The starting design is an antibody Fv modelled against the bacterial small ribosomal subunit protein bS16.

Target sequence: MVRIRLTRAGAKKRPFYRVIVTDSRRPREGQFLDILGIYDPMQEPALVRIDPERAALWLGRGAQLSDTVKSLFSKVGITRTPSSPPKEQEGEQPFGREIHR

Starting design: VH: QVQLQETGGGLVQPGASMKLSCKASGFTFEFYDIYWVRQRPGQGLEWVAWIIPYNGQNDYNDKVKGRATITRDTSSNTAYLQMSSLTSEDTAVYYCARVSGPGFYWGQGTTVTVSS VL: DIVLTQTPLTLPVSPGQRATISCRASQSLYKYGQNYLQWYQQKPGQPPKLLVYWASNLASGVPARFSGSGSGTDFTLTIHPVEPEDFATYFCQQSLQTPRTFGGGTKLEIK

Predicted complex (target, then binder):
Amino acid sequence: MVRIRLTRAGAKKRPFYRVIVTDSRRPREGQFLDILGIYDPMQEPALVRIDPERAALWLGRGAQLSDTVKSLFSKVGITRTPSSPPKEQEGEQPFGREIHR
Amino acid sequence: QVQLQETGGGLVQPGASMKLSCKASGFTFEFYDIYWVRQRPGQGLEWVAWIIPYNGQNDYNDKVKGRATITRDTSSNTAYLQMSSLTSEDTAVYYCARVSGPGFYWGQGTTVTVSS
Amino acid sequence: DIVLTQTPLTLPVSPGQRATISCRASQSLYKYGQNYLQWYQQKPGQPPKLLVYWASNLASGVPARFSGSGSGTDFTLTIHPVEPEDFATYFCQQSLQTPRTFGGGTKLEIK
Repeated sequence: MVRIRLTRAGAKKRPFYRVIVTDSRRPREGQFLDILGIYDPMQEPALVRIDPERAALWLGRGAQLSDTVKSLFSKVGITRTPSSPPKEQEGEQPFGREIHR
Repeated sequence: QVQLQETGGGLVQPGASMKLSCKASGFTFEFYDIYWVRQRPGQGLEWVAWIIPYNGQNDYNDKVKGRATITRDTSSNTAYLQMSSLTSEDTAVYYCARVSGPGFYWGQGTTVTVSS
Repeated sequence: DIVLTQTPLTLPVSPGQRATISCRASQSLYKYGQNYLQWYQQKPGQPPKLLVYWASNLASGVPARFSGSGSGTDFTLTIHPVEPEDFATYFCQQSLQTPRTFGGGTKLEIK
């Protein structure tokens, strides 16, 4: 099951969150398939920055959202819509397949 | 395609300073940690510094602390490593590397030679 | 910082033989059901190439003659059979803690 969730990042004094895609069917903590954005609740106003095309890709593949991610997607106007996969891009492939780019 | 392109290497005199650049493309620069990793001739890999481009948080290997500065410019998707008081011990290939899960995406490296 | 110690420093082997390279960590790399240790191959003038991630998972495109094993503090990269293109330097790297650190390397040489 592909899941989109937050993971804590940054130093202890200045934490923020990354919005990551993981594969929960292979429970390997710390593995991510993709990073979709940043959530920084310490900013005023709180910063939410999400890549809308990559988010749409994973939503179209049936990714499950944590409750917090659902809220963040709603705030930035990202909704689940059926779509074709984006064009092959020069971006990140699933981890473990990136070594010869 | 993820790319990291280092520039700024070359021959420098002992005691001089250098500034290396790492231009990133093919990914959202602010989302991933960046490392500078160096390799002395015939030796292993040694992390030099890392930075979080989103907020500029960073740290340095003790061997370079006090004379190294890592920065980034998010408008140009570029990370920088500046080092002063160079010695022959700083002669190395310097790699820019983006964190990629447990591993790294590597640039091709830029060679710094401190003449002796 | 987590210190990684590789042995041997130089490993002479002939093509067709088995090569075994060890990496020992100064503290356990096992957490959350995973061992946070990677293996890289590096040839002269090239950046490192990922071979194995999380101790035992082959990276994409890596031949099956490479395998990783171990847990906790003791890890092994095995090459069997060694092919002529495998003569290179091999590094372990940990990803459990920042900063990510590397072993000192093992040079695989033709015997």

Every structure and effect described here is computed, and none has been confirmed by experiment. Residues are numbered sequentially along each chain, not by an antibody convention.

The heavy chain lies across the target's strands. In CDR-H1, Glu30 and Asp33 form salt bridges with target Arg49 and Arg18 respectively, while heavy-chain Phe31 covers the target from Ile35 to Ile38. CDR-H2 gathers around target Phe16, and CDR-H3 meets target Glu92 and Phe95. The light chain rests on the target's loops, at Glu29, Gln31, Phe95 and Gly96. This is our working design until another improves on it.

Q: What happens with heavy-chain Asp33Tyr, in CDR-H1?

A: Predicted binding is much weaker. Aspartate pairs its negative charge with target Arg18, whereas tyrosine is neutral and far bulkier. The variant cannot be placed reliably on the target, so blaming the lost salt bridge is an inference.

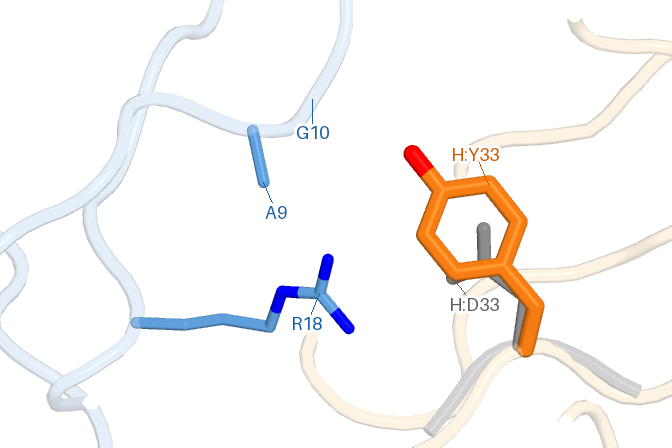
Heavy-chain Asp33Tyr, with the old side chain in gray, the new one in orange, and target Ala9, Gly10 and Arg18 in blue. Only one of the repeated predictions is pictured each time, with dashes for its possible hydrogen bonds; only those that persist from model to model count as bonds in the text.

Q: How does the design fare with light-chain Gln34Phe in CDR-L1 and Tyr53Asn in the framework?

A: Predicted affinity falls. The pose shifts, and Phe34 lies against target Arg26 and Pro27, where glutamine only grazes the proline. However, the small, polar Asn53 gives up the tyrosine's packing on target Phe95 and Gly96. That loss may outweigh the gain, though the substitutions are not tested separately.

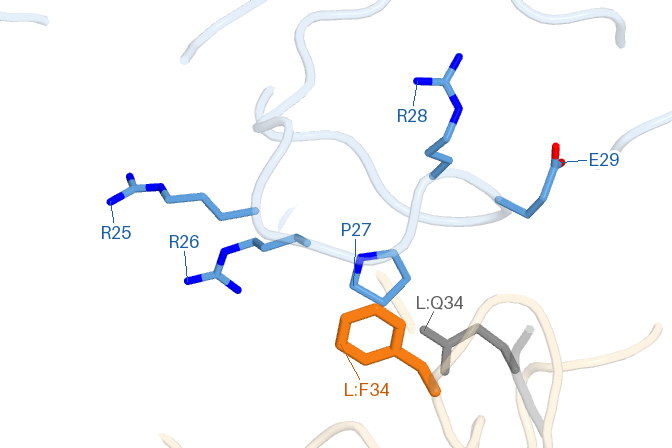
Light-chain Gln34Phe beside the target stretch from Arg25 to Glu29.

Q: What does heavy-chain Gly103Tyr do in CDR-H3?

A: It is predicted to be harmless but no real help, and is not kept. Glycine just brushes target Phe95, while tyrosine packs against target Gln93 in an altered pose. New packing appears at target Pro94 and Gly96, but heavy-chain Gln57 leaves target Gly10, and heavy-chain Asp33 approaches the like charge of target Glu98. These changes may cancel out.

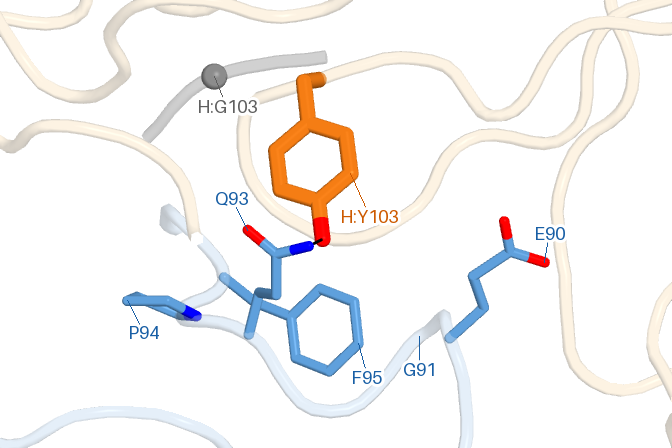
Heavy-chain Gly103Tyr near target Gln93, Pro94 and Phe95.

Q: Suppose a side chain is removed altogether, with heavy-chain Asp33Gly?

A: The predicted effect is strongly negative, and no dependable pose emerges. Glycine has no side chain to crowd target Arg18, but none to pair with it either, so excess bulk cannot be the whole story at this position.

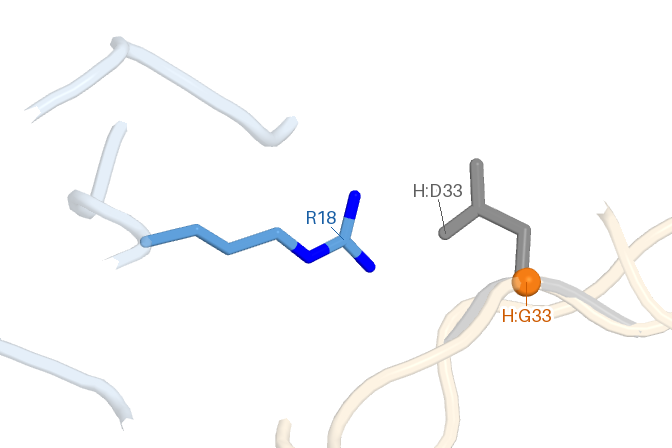
Heavy-chain Asp33Gly laid onto the earlier design's pose, with target Arg18.

Q: And what about heavy-chain Asp33Gln?

A: Predicted affinity again falls steeply, leaving the pose uncertain. Glutamine can form hydrogen bonds but carries no charge. Large, tiny and polar replacements all fare alike, which points to the carboxylate facing target Arg18 as the feature that matters.

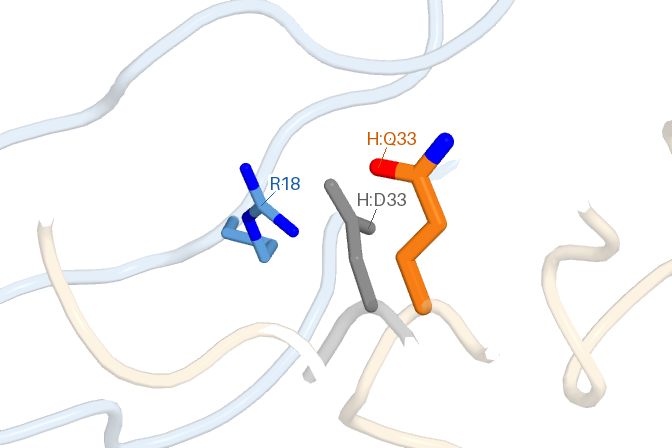
Heavy-chain Asp33Gln next to target Arg18.

Q: Still in CDR-H1, what follows from heavy-chain Glu30Ser with Phe31Tyr?

A: The pair is predicted to destabilize the complex severely. In the working design, Glu30 pairs with target Arg49, while Phe31 lies over target Ile35 to Ile38 and hydrogen-bonds through its backbone to target Arg18. Serine removes a charge, and tyrosine brings a hydroxyl to a largely nonpolar patch. Either could be responsible, and there is no trustworthy pose to inspect.

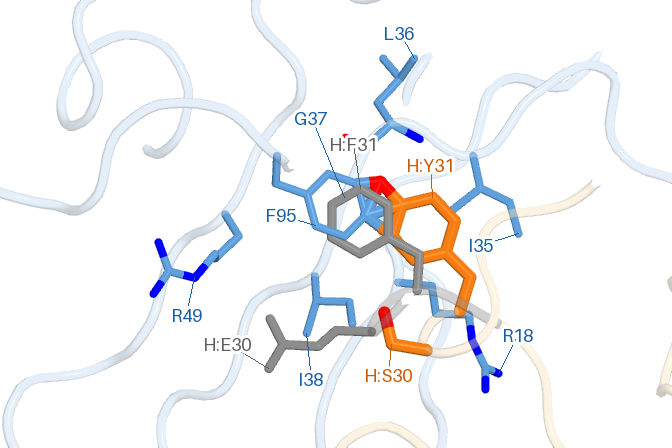
Heavy-chain Glu30Ser and Phe31Tyr with target Arg18, Ile35 to Ile38, and Arg49.

Q: What if heavy-chain Tyr32Pro is combined with light-chain Tyr32Phe, each in its chain's first CDR?

A: Predicted binding is weaker. The pose moves, but light-chain Phe32 still rests against target Glu29. Heavy-chain Pro32 only skims target Arg18 and Ile35, where the tyrosine packs against target Phe32 and Ile35. Proline, which lacks the aromatic surface and constrains the backbone, is the likelier cause.

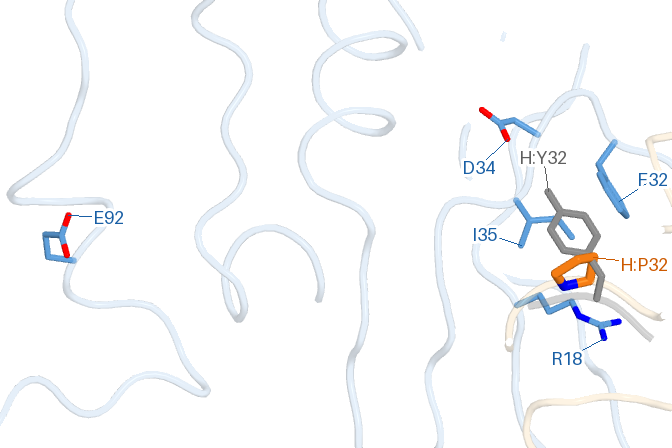
Heavy-chain Tyr32Pro among target Arg18, Phe32 and Ile35.

Q: How about heavy-chain Gly101Ser in CDR-H3, together with light-chain Gln34Thr?

A: Predicted affinity rises, and both substitutions enter the working design. Glycine hardly reaches target Phe32, but serine packs against target Gln31 and Phe32 and hydrogen-bonds to the latter's backbone. As the pose adjusts, Thr34 settles against target Pro27 and light-chain Ala59 against target Phe95. A small hydroxyl side chain seems well suited to the exposed backbone, although the gain belongs to the pair.

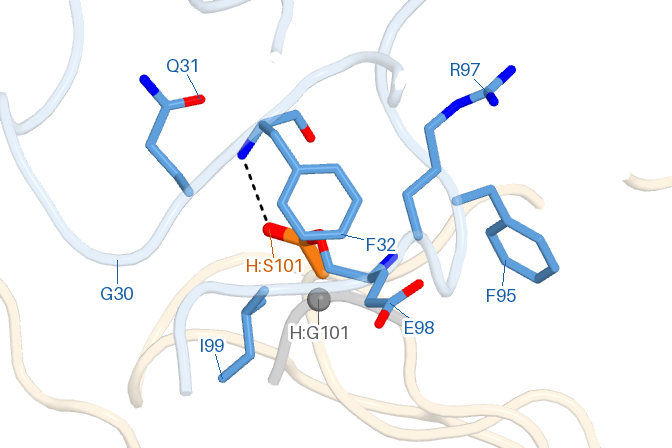
Heavy-chain Gly101Ser with target Gln31, Phe32, Phe95 and Glu98.

Q: What comes of heavy-chain Arg98Ser in CDR-H3 and light-chain Ser95Ala in CDR-L3?

A: They are predicted to be very harmful. Neither position touches the target steadily in the current working design or in the variant. The pose changes and light-chain Ala59 loses target Phe95, but the contacts do not explain so large a drop. One or both original residues may support the shape of the binding loops.

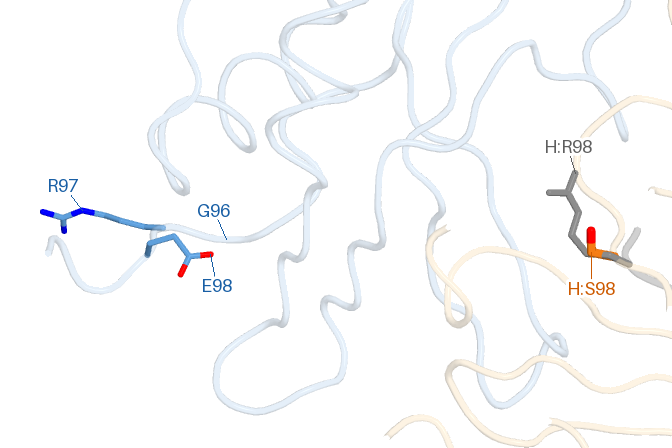
Heavy-chain Arg98Ser with target Gly96, Arg97 and Glu98.

Q: Now take heavy-chain Ser100Ala in CDR-H3 with light-chain Ala59Glu in CDR-L2. Which way does it go?

A: Predicted binding is stronger, and both are carried forward. Position 100 makes only glancing contact either way, while Glu59 trades alanine's packing on target Phe95 for a salt bridge with target Arg97. In the shifted pose, heavy-chain Arg98 pairs with target Glu98, the backbone of heavy-chain Ser101 bonds to that same glutamate, and heavy-chain Pro102 meets target Arg97. Light-chain Thr34 lets go of target Pro27. Matching the charges on the target's tail plausibly drives the gain, though neither substitution is isolated.

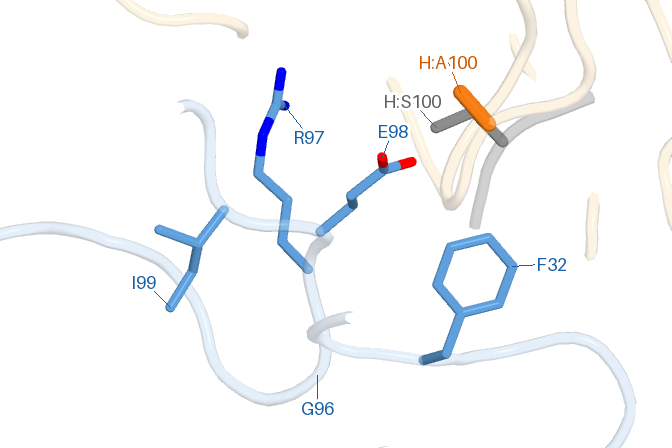
Heavy-chain Ser100Ala near target Phe32, Arg97 and Glu98.

Q: What is the effect of exchanging an acid for its amide, heavy-chain Glu30Gln?

A: The predicted effect is negative. Glutamine still reaches target Arg49, but a hydrogen bond replaces the salt bridge. Because the side chains are nearly the same shape, the charge itself appears to count.

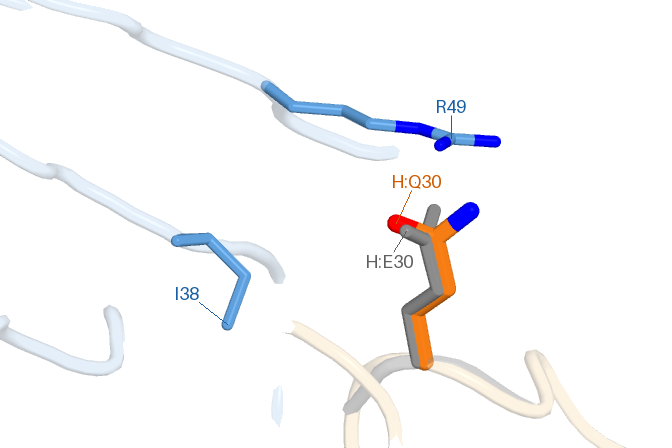
Heavy-chain Glu30Gln beside target Ile38 and Arg49.

Q: How does this working design respond to heavy-chain Asp33Tyr plus Ser101His?

A: Predicted affinity falls sharply, with no well-defined pose. Asp33Tyr removes the acidic partner of target Arg18, a change already very costly alone. Histidine may also be too large for serine's place among target Gln31, Phe32 and Glu98, but its share is unknown.

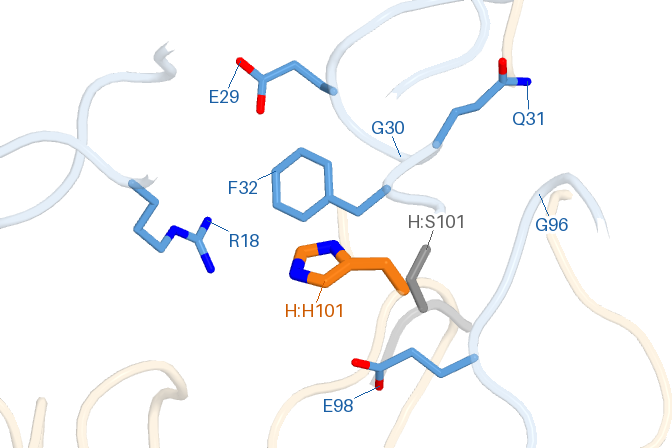
Heavy-chain Ser101His among target Arg18, Gln31, Phe32 and Glu98.

Q: What if light-chain Thr34Gln puts back the original residue?

A: Predicted binding is essentially unchanged, so threonine stays. By now Thr34 hydrogen-bonds to target Arg28 and Gln31, whereas glutamine packs against that arginine. Either seems to serve, which suggests that heavy-chain Gly101Ser supplies most of the earlier joint gain, although the surroundings have since changed.

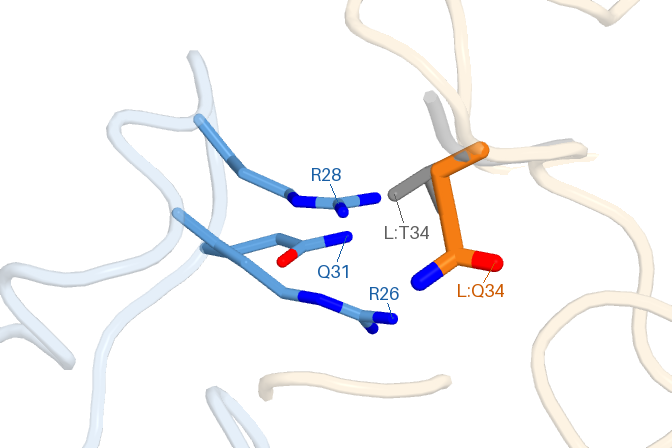
Light-chain Thr34Gln with target Arg26, Arg28 and Gln31.

Q: And heavy-chain Ile52Phe in CDR-H2, combined with the reversion Ser101Gly?

A: Together they are predicted to destabilize the complex greatly, and the variant's placement is unreliable. Ile52 sits against target Phe16, where a larger ring may not fit. Glycine removes the serine side chain that meets target Gln31 and Phe32, and may loosen the backbone that bonds to target Glu98. Both could contribute.

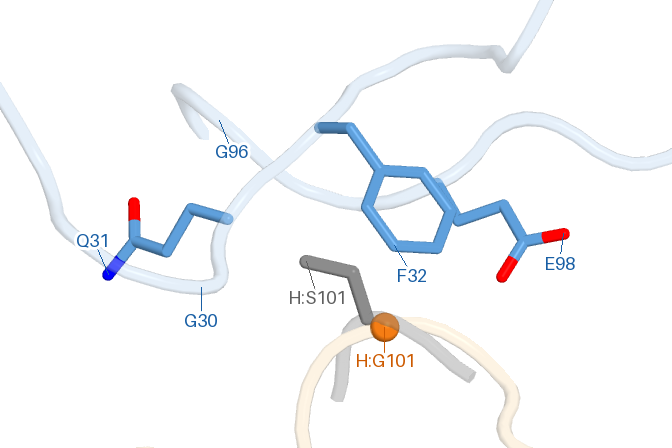
Heavy-chain Ser101Gly laid onto the earlier design's pose, with target Gln31, Phe32 and Glu98.

Q: What happens when a ring in CDR-L1 becomes an acid, with light-chain Tyr32Asp?

A: The substitution is predicted to be helpful and joins the working design. Tyrosine lies along target Pro27, Arg28 and Glu29, whereas aspartate hydrogen-bonds through its own backbone to target Arg28. A small acid may suit this arginine-rich loop, but Asp32 shows no salt bridge, so the contacts only partly explain the result.

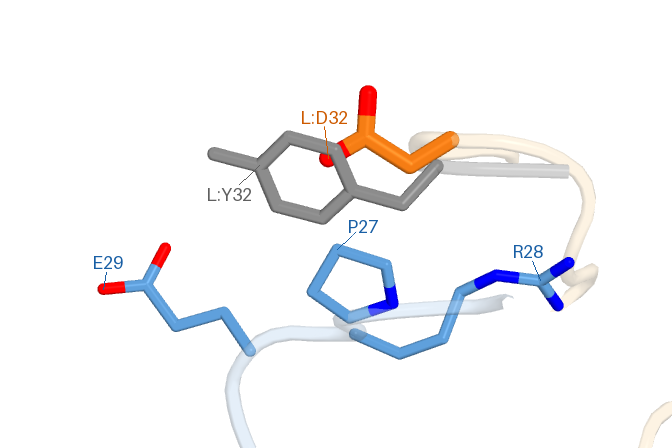
Light-chain Tyr32Asp beside target Pro27, Arg28 and Glu29.

Q: What does heavy-chain Asn55Tyr do in CDR-H2?

A: Predicted binding is weaker. Asparagine scarcely meets target Arg14 and Phe16, while tyrosine packs against both and hydrogen-bonds to the backbone of target Ala11 and Arg14. These added contacts do not account for the decline, a reminder that a fuller interface need not be a better one.

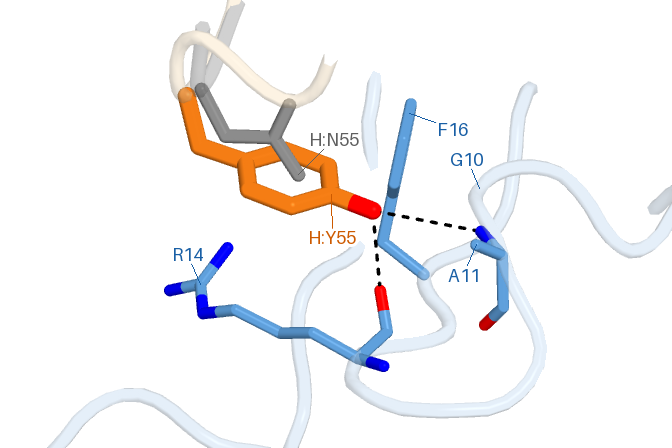
Heavy-chain Asn55Tyr with target Gly10, Ala11, Arg14 and Phe16.

Q: How do heavy-chain Gln57Lys in CDR-H2 and light-chain Trp54Ile in CDR-L2 fare together?

A: The predicted effect is heavily negative, and no convincing pose remains. Gln57 rests on target Gly10 and Ala11 and bonds to the backbone of target Ala11 and Arg14. Trp54 spreads across target Gln31, Gly96 and Arg97. Lysine cannot both donate and accept hydrogen bonds as an amide does, and isoleucine lacks tryptophan's broad face, so either may be at fault.

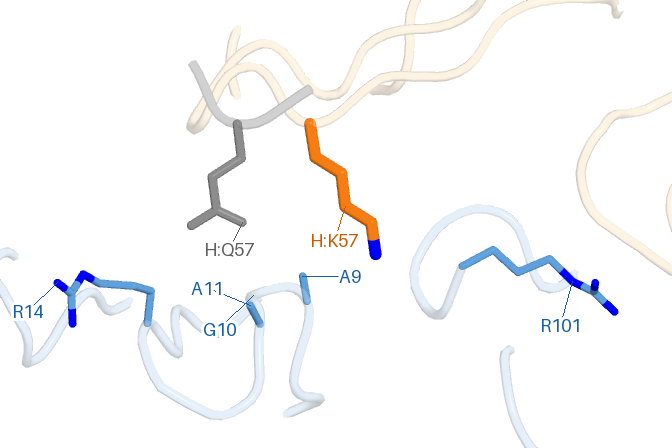
Heavy-chain Gln57Lys near target Gly10, Ala11 and Arg14.

The best design overall carries heavy-chain Ser100Ala and Gly101Ser with light-chain Tyr32Asp, Gln34Thr and Ala59Glu. Its predicted binding is far stronger than that of the starting design, and its interface is modelled with confidence.

Final design: VH: QVQLQETGGGLVQPGASMKLSCKASGFTFEFYDIYWVRQRPGQGLEWVAWIIPYNGQNDYNDKVKGRATITRDTSSNTAYLQMSSLTSEDTAVYYCARVASPGFYWGQGTTVTVSS VL: DIVLTQTPLTLPVSPGQRATISCRASQSLYKDGTNYLQWYQQKPGQPPKLLVYWASNLESGVPARFSGSGSGTDFTLTIHPVEPEDFATYFCQQSLQTPRTFGGGTKLEIK

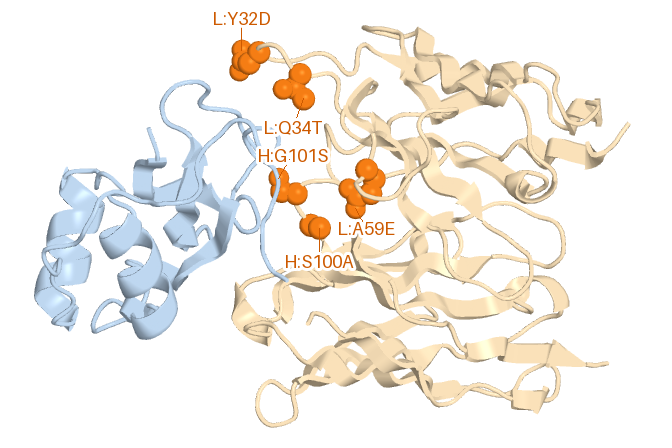
The whole final complex, with the target in pale blue, the binder in pale orange, and side chains that differ from the start as orange spheres.

So what does this target want from a binder? Above all, the predictions favor acids facing its arginines. The clearest cases are heavy-chain Asp33 at target Arg18 and heavy-chain Glu30 at target Arg49. Light-chain Glu59 at target Arg97 and light-chain Asp32 near target Arg28 fit the same pattern. In the final model, the target's acids find partners too: Glu98 pairs with heavy-chain Arg98, and Glu29 with light-chain Lys31.

Around these charges, the favored design keeps broad packing surfaces, with heavy-chain Phe31, Tyr32, Ile52 and Tyr54 over the target's strands and light-chain Tyr53 and Trp54 against its loops. Neutral polar side chains, heavy-chain Gln57 and the small Ser101, bond to exposed target backbone. There is some latitude at heavy-chain position 103 and light-chain position 34.

The predictions argue against neutralizing the CDR-H1 acids or placing tyrosine at heavy-chain position 55. Less certainly, because the evidence comes from paired substitutions, they also discourage replacing the packing aromatics that remain, enlarging heavy-chain positions 52 and 101, and altering heavy-chain Gln57, heavy-chain Arg98 or light-chain Ser95.